# A nanobody against LC3C: charges and aromatic rings at the interface

A lysine on one strand of the target offered two kinds of surface: a hydrocarbon stem for a ring to lie against, and a charged tip for polar partners. The target was microtubule-associated proteins 1A/1B light chain 3C (LC3C), and the binder was a 123-residue nanobody. Every complex described here was modelled, and every binding outcome was a prediction rather than a measurement.

Target sequence: MKLYEVKAEASRQQEVANIRSKFPNKIPVVVERYAKESTLPVLDKTKFLVPQELTMSQFVTILRNRMQLQSTMSFYLLVNNRSLVSLSRPLSEVYRECRDDDGFLYVTYASQEVFG

Starting nanobody: EVQLVESGGGLVQPGGSLRLSCAASGFNFEYRNMSWVRQAPGKGLEWVAVIWAFASSTDYVDSVKGRFTISRDNAKKSLYLQMNSLRAEDTAVYYCARTRGGEYFTPSSLDVRGQGTLVTVSS

A model of the two together, with the target as the first chain:
């Protein structure tokens, strides 16, 4: 389930269109905390704009740094609320395969692997 | 304590060049998007350029594309702006700034900036 669903899909589509008009080589990402997460901090900011050539591992590093996580803290990033992707892959490839119909890429963070 | 210290400003003739530098401290420089912004006399802040985390991408305001180059040295925690083919309209105080990241899908959202360095382009 996408937590960003409170906006109408047409409004979300227009937001993506505006962003990509200004920044055609950047990926619009919605980052959400897993609903049952109890350990990792809440990010006040759910919307990110990232370079398309950034790898998933680099994006994880950015998010861990913003949360000030110690190196021993478990942190998982799930695409479409269900699956890990190879951390070596650039976001351009993940976006092409996994973007929502509204144009955003939705990712969920958790301290434990939450799919089974 | 987060600090950003700009240098390299000065007086230059139209068509000339300057290189601005910014020394950063107190945060994980390499993981943050960094920007140059400027303020011309009597005007508000204008975003000039951004270099994204990991030095993987850059973006510029249209008026400086092809003339200015933003770069970074993560080992030295330094940000640079090479300004070529300077014009009178480039006259401004230039600020090194740490962006808030992708918070609102804009590279011009800033959370820290330096004191600025004055660039005057005049014959």
């Amino acid at each position: 389930m996408k937590l960003y669903e409170v906006k109408a899909e047409a409004s979300r589509q227009q937001e993506v269109a505006n962003i990509r008009s200004k920044f055609p080589n950047k990926i619009p990402v919605v980052v959400e905390r897993y609903a049952k997460e109890s350990t990792l901090p809440v990010l006040d900011k759910t919307k990110f704009l990232v370079p398309q050539e950034l790898t998933m591992s680099q994006f994880v590093t950015i998010l861990r740094n913003r949360m000030q996580l110690q190196s021993t803290m478990s942190f998982y990033l799930l695409v479409n609320n269900r699956s890990l992707v190879s951390l070596s892959r650039p976001l351009s490839e993940v976006y092409r395969e996994c973007r929502d119909d509204d144009g955003f890429l939705y990712v969920t963070y958790a301290s434990q692997e939450v799919f089974g | 304590e987060v600090q950003l210290v700009e240098s390299g400003g000065g007086l230059v003739q139209p068509g000339g060049s300057l290189r601005l530098s910014c020394a950063a401290s107190g945060f994980n420089f390499e993981y943050r998007n960094m920007s140059w912004v400027r303020q011309a006399p009597g005007k508000g802040l204008e975003w000039v350029a951004v270099i994204w985390a990991f030095a993987s991408s850059t973006d510029y305001v249209d008026s400086v594309k092809g003339r200015f180059t933003i770069s970074r040295d993560n080992a030295k925690k330094s940000l640079y702006l090479q300004m070529n083919s300077l014009r009178a309209e480039d006259t401004a105080v230039y600020y090194c700034a740490r962006t808030r990241g992708g918070e609102y899908f804009t590279p011009s959202s800033l959370d820290v900036r330096g004191q600025g360095t004055l660039v005057t382009v005049s014959s």

Numbering runs sequentially along each chain and follows no antibody scheme. The lysine was target K26, met by binder W52, S57 and D59. Each variant was made from the best design so far and compared with it.

## The CDR2 and CDR3 loops

Binding after S56K/E103Y was predicted to be weaker than in the starting design. Binder E103 had formed a salt bridge with target K45, which tyrosine could not replace, while S56 had grazed target P51, E53 and L54. The variant could not be placed reliably, and either edit may have been responsible.

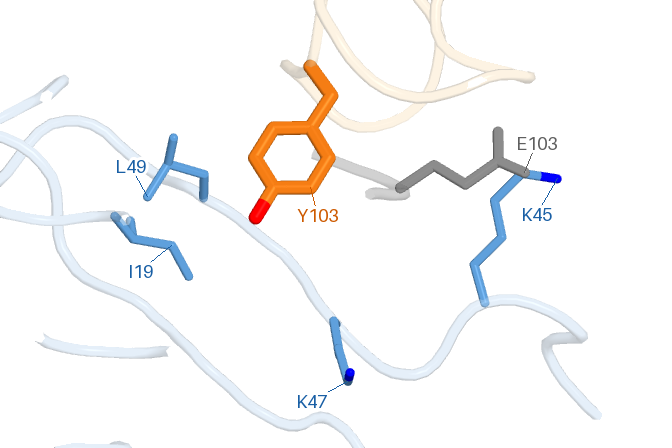
E103Y overlaid on the earlier pose, with the old side chain gray, the new one orange, and target I19, K45, K47 and L49 blue. In every panel, a dashed line is a polar contact in that particular model; the text follows the consensus of the predictions, so the two can differ.

With W52R/G102A applied, predicted binding was reduced. Binder W52 had rested on target K26, L49 and P51, whereas G102 had made only glancing contact. Arginine may have been repelled by the lysine, but no dependable pose emerged and the edits could not be separated.

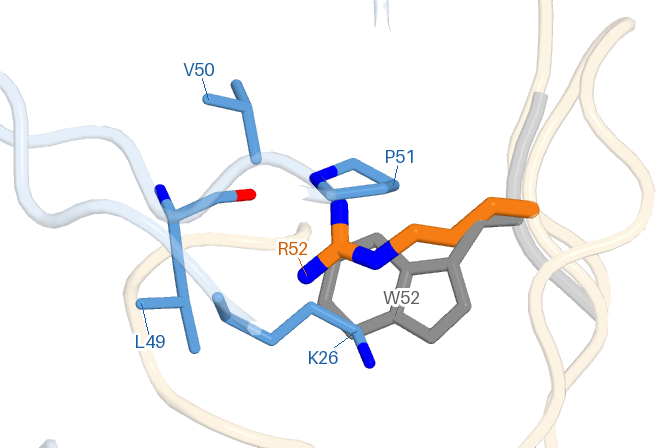
W52R overlaid on the earlier pose, beside target K26, L49, V50 and P51.

Per the model, G102E greatly enhanced recognition of the target. The glycine had only skimmed target K47, F48, L49 and R66, but glutamate lay against F48 and formed a salt bridge with R66. An acid apparently suited this underused, basic patch, and the edit was carried forward.

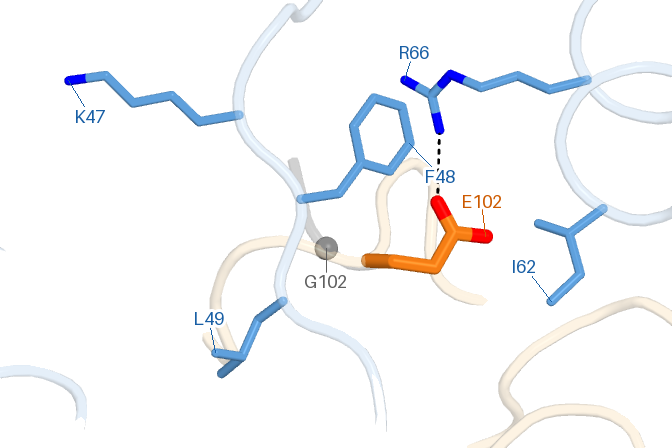
G102E among target K47, F48, L49, I62 and R66.

## The face of the target helix

Put simply, Y31S made the binder stick less tightly in the model. The tyrosine, in CDR1, had covered target T61 and N65, while serine touched I62 instead. The small side chain probably buried less of the helix, and Y31 was retained.

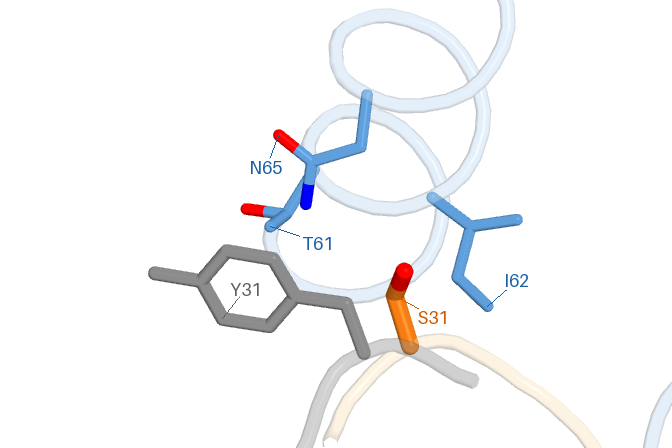
Y31S beside target T61, I62 and N65.

When F54H was made, predicted binding went down sharply. Binder F54 had nestled against target Q58, T61 and I62, and the variant had no reliable pose. Histidine is also a flat ring, so its greater polarity and smaller size were the likely faults.

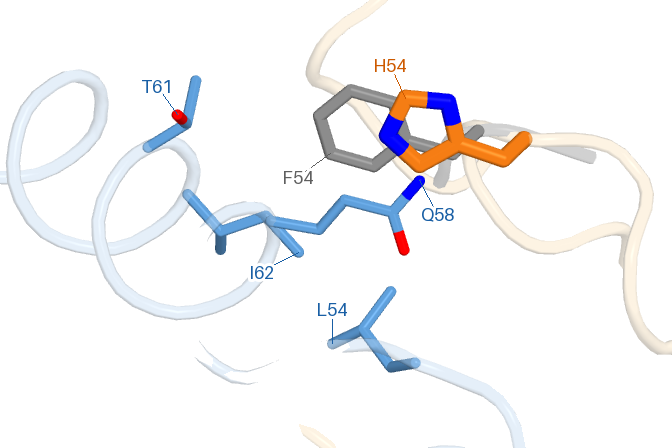
F54H overlaid on the earlier pose, with target L54, Q58, T61 and I62.

## Between the helices and the strands

Binding after R32Y/Y104W was computed to be stronger, and both edits were kept. Binder R32 had scarcely reached target N65, whereas Y32 hydrogen-bonded to it, as binder N28 now did too. Tryptophan at 104 settled on target L49, giving up the tyrosine's hydrogen bond to E15 and contact with I19. Binder R100 also gained a salt bridge with target D44, so no single change could take the credit.

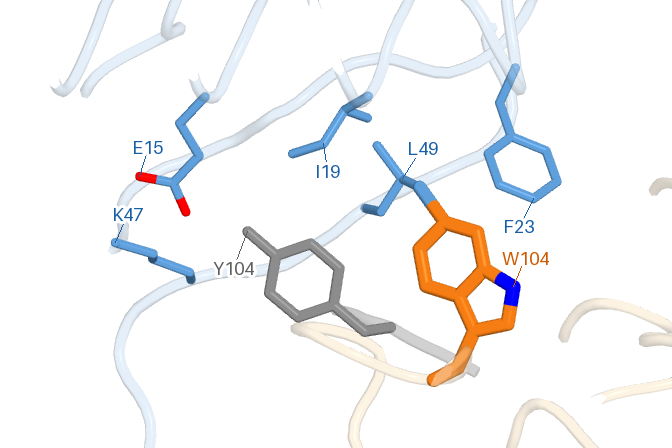
Y104W among target E15, I19, F23, K47 and L49.

With D59N/W104Y applied, modelled binding was reduced. Binder N59 still touched target F23, but the salt bridge to K26 became a hydrogen bond. Tyrosine at 104 left target L49 and returned to E15 and I19, while binder R100 approached the like charge of target K45. The lost charge pair or the smaller ring could each have contributed.

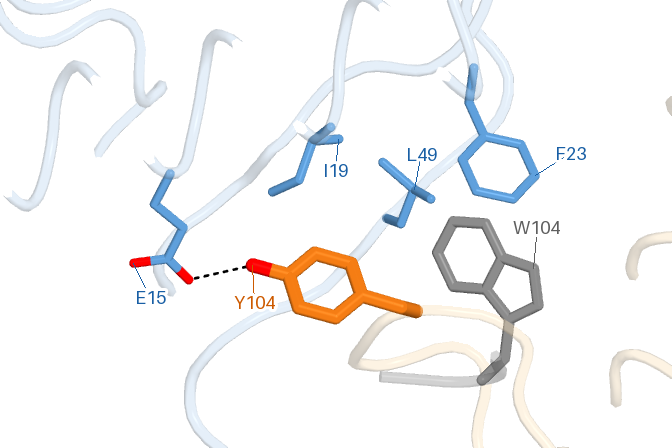
W104Y beside target E15, I19, F23 and L49.

Per the model, Y31T/F54S severely impaired recognition. It removed both rings that had covered the target helix from Q58 to N65, and no trustworthy pose remained. Small polar side chains presumably could not replace that packing, in keeping with the single edits at these positions.

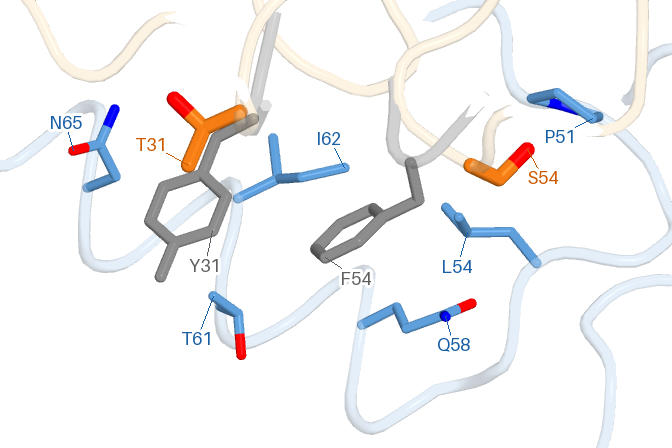
Y31T/F54S overlaid on the earlier pose, with target Q58, T61, I62 and N65.

In short, N28S/W104M was expected to make the binder stick less tightly. Serine at 28 preserved the hydrogen bond to target N65, but methionine at 104 found no lasting contact where tryptophan had lain on target L49. This pointed to the loss of the broad, rigid ring, although that edit was not tested alone.

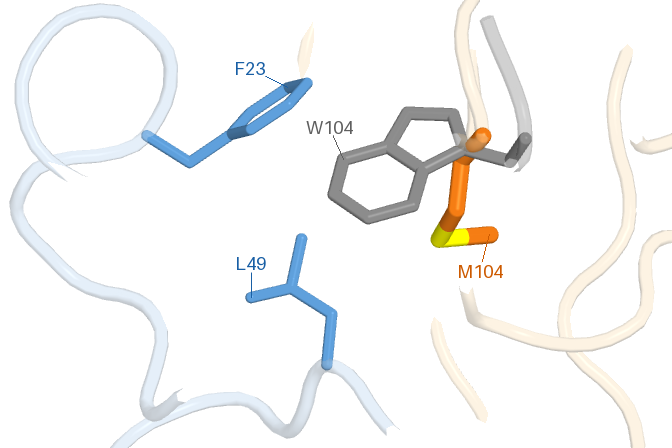
W104M near target F23 and L49.

## CDR2 and the surface around target P51

When Y31S/S57W was made, computed binding fell steeply. Binder S57 had hydrogen-bonded to target K26 and touched P51, a close fit that tryptophan may have crowded. Y31S had already been unfavorable alone, however, and without a reliable pose the share of each edit was unclear.

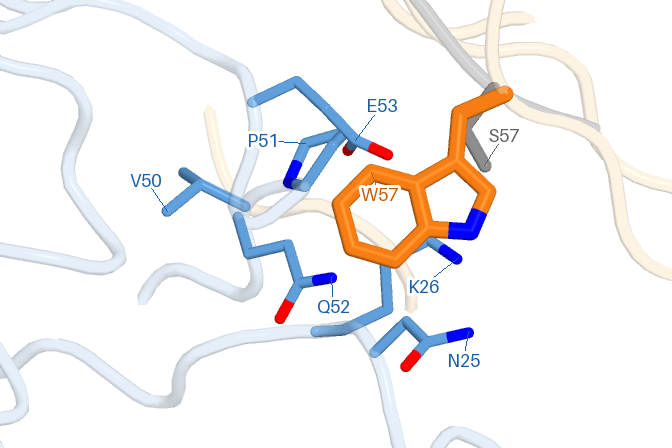
S57W overlaid on the earlier pose, near target N25, K26, P51 and E53.

Binding after W52D/F54Q was predicted to be far weaker. Binder W52 had covered target K26, L49 and P51, and F54 had covered part of the helix. The variant found no convincing placement, suggesting that an acid near the lysine could not make up for losing both aromatic surfaces.

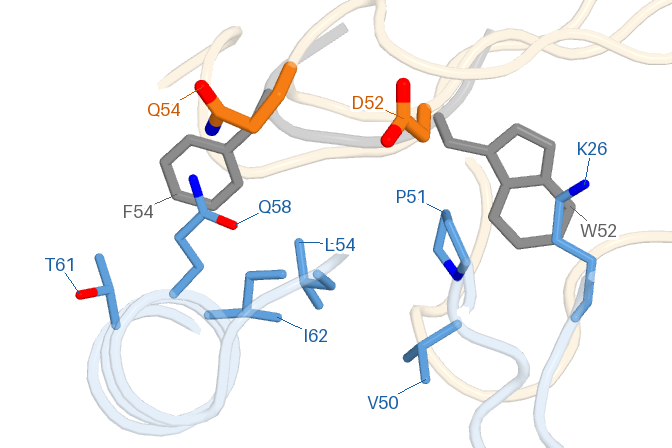
W52D/F54Q overlaid on the earlier pose, with target K26, P51, Q58, T61 and I62.

With S56F applied, predicted binding was greatly reduced. The serine had sat against target P51, yet phenylalanine held no steady contact. Its neighbors adjusted: binder W52 hydrogen-bonded to the backbone of target L49, and binder F54 reached target L54. Binder R100 also drew near the positive target K45. The bulky ring may have disturbed the loop's seating without adding packing of its own.

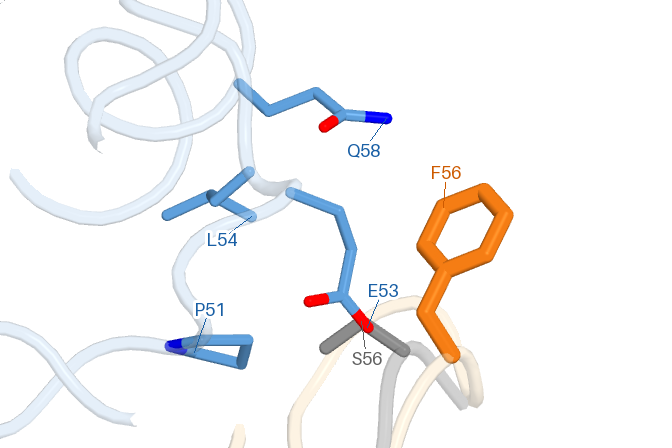
S56F beside target P51, E53, L54 and Q58.

Per the model, F54H/S56L strongly impaired recognition. It replaced the binder's ring on target Q58, T61 and I62 together with its serine on target P51, leaving no dependable pose. F54H alone had caused a large predicted loss, so little could be inferred about the leucine.

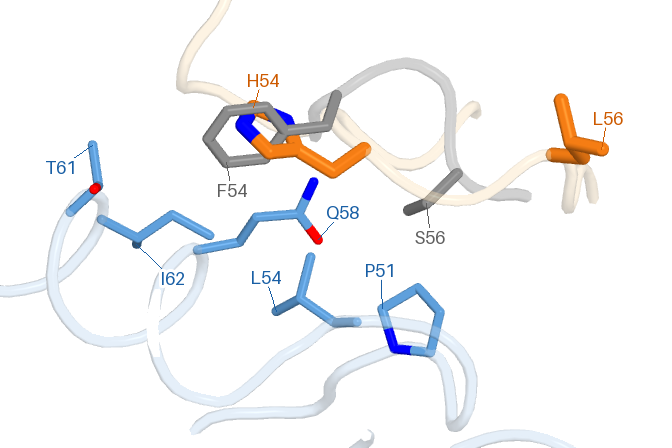
F54H/S56L overlaid on the earlier pose, with target P51, L54, Q58, T61 and I62.

Put simply, W52I made the modelled binder stick far less tightly. The variant could not be positioned with confidence. Hydrophobicity alone seemed insufficient here, probably because branched isoleucine could not spread over target K26 and P51 as a flat ring did.

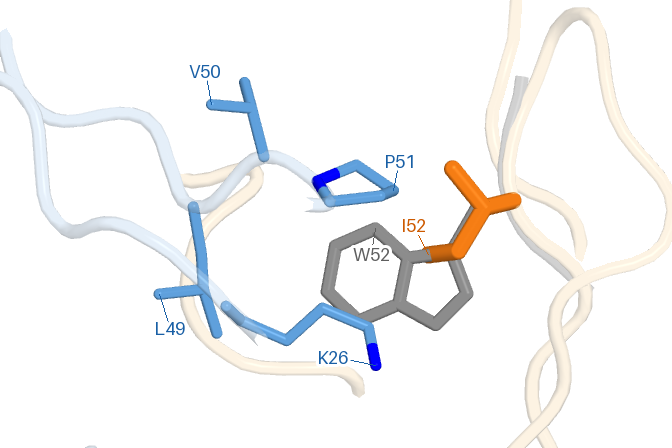
W52I overlaid on the earlier pose, beside target K26, L49, V50 and P51.

## Around target N65 and L49

When Y32N/G101Y was made, predicted binding roughly stayed put, and the edits were not kept. Binder positions 28 and 32 both lost their hydrogen bonds to target N65. Tyrosine at 101 made no stable contact, whereas glycine had shared a backbone hydrogen bond with target L49. The contacts did not explain why these losses cost so little.

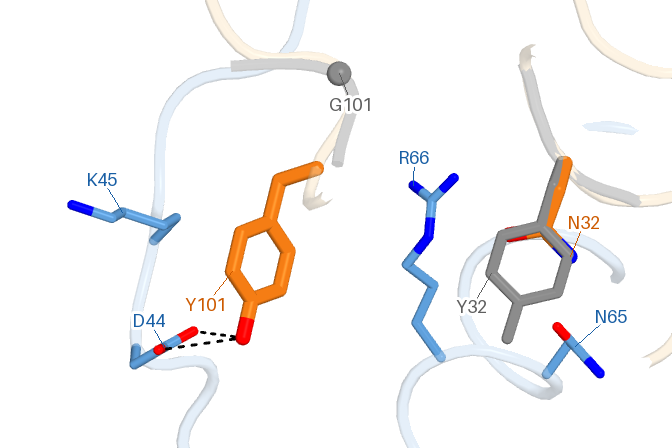
Y32N/G101Y, with the old binder overlaid on the new pose, near target D44, K45, N65 and R66.

Binding after Y32E/G101P was predicted to be stronger, and this became the best design so far. Binder E32 kept the hydrogen bond to target N65, while P101 lost the backbone bond and only brushed target F48 and L49. Binder R100 left target D44 to lie against R66, despite their like charges. These contacts did not account for the gain. Proline may have stiffened CDR3, or glutamate may have suited the generally basic site.

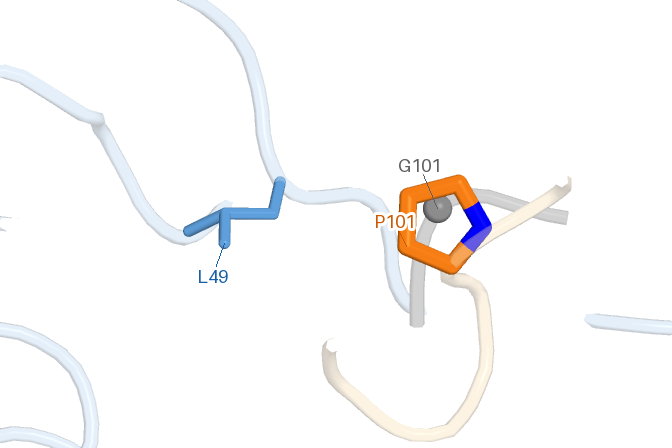
G101P beside target L49.

## The strands bearing target K26 and K47

With S57T/W104Y applied, computed binding was reduced. Binder W104 had by now hydrogen-bonded to target E15 and spanned I19, K47, F48 and L49, of which tyrosine retained only L49. Threonine at 57 lost the hydrogen bond to target K26, neighboring CDR2 contacts shifted, and binder E103 lost its salt bridge with target K45. Either edit could have loosened the fit.

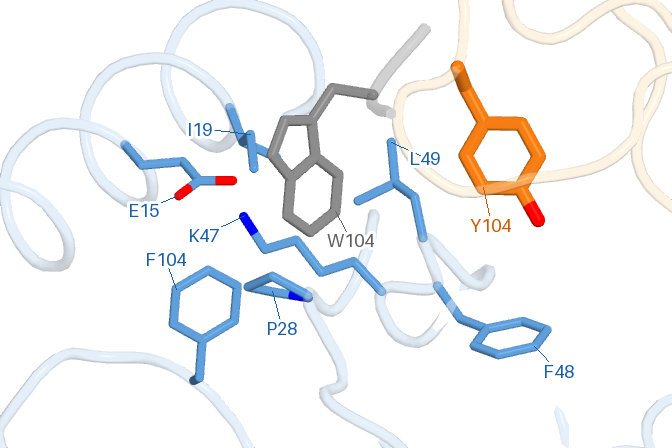
W104Y among target E15, I19, K47, F48 and L49.

Per the model, W52F/D59E probably left recognition intact, and it was not adopted. Binder F52 still covered target K26 and P51, while binder F105 picked up the contact with target L49. Glutamate at 59 preserved the salt bridge to target K26, although binder E103 lost its own to target K45. Keeping a ring and an acid beside K26 appeared to suffice.

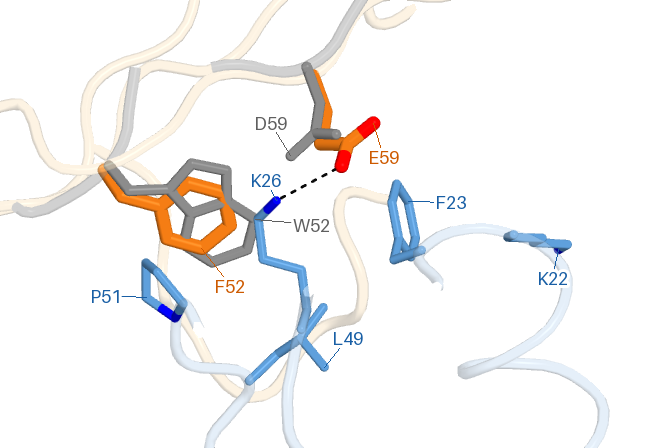
W52F/D59E with target K22, F23, K26, L49 and P51.

## The whole interface

The best design overall carried R32E/G101P/G102E/Y104W relative to the start. It was predicted to bind far better than the starting nanobody, with moderate confidence in the modelled interface.

Final nanobody: EVQLVESGGGLVQPGGSLRLSCAASGFNFEYENMSWVRQAPGKGLEWVAVIWAFASSTDYVDSVKGRFTISRDNAKKSLYLQMNSLRAEDTAVYYCARTRPEEWFTPSSLDVRGQGTLVTVSS

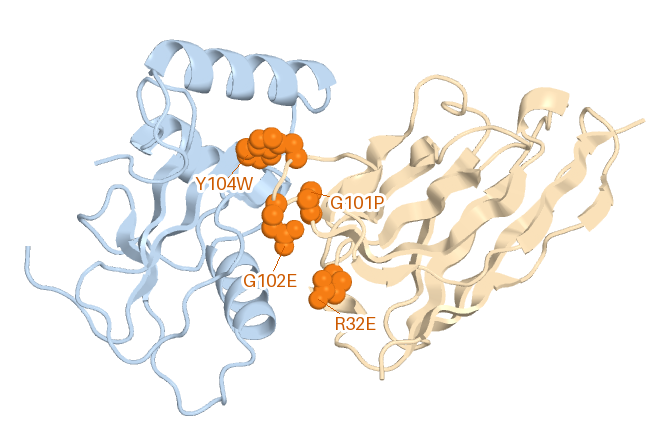
The final complex, with the target pale blue, the binder pale orange, and side chains that differ from the start as orange spheres.

The predictions favored a binder that combined aromatic packing with well-placed acids. The rings were tyrosine at 31 and phenylalanine at 54 on the target helix, and tryptophan or perhaps phenylalanine at 52 over target K26 and P51. Tryptophan at 104, near target L49, also appeared preferable, although it was only changed alongside other edits. Among the acids, glutamate at 102 facing target R66 had the clearest support, while paired edits suggested keeping aspartate or glutamate at 59 for target K26.

The predictions also favored leaving small serines at binder 56 and, less certainly, 57. They disfavored bulk at those positions, small or more polar replacements for the rings at 31 and 54, and non-aromatic side chains at 52.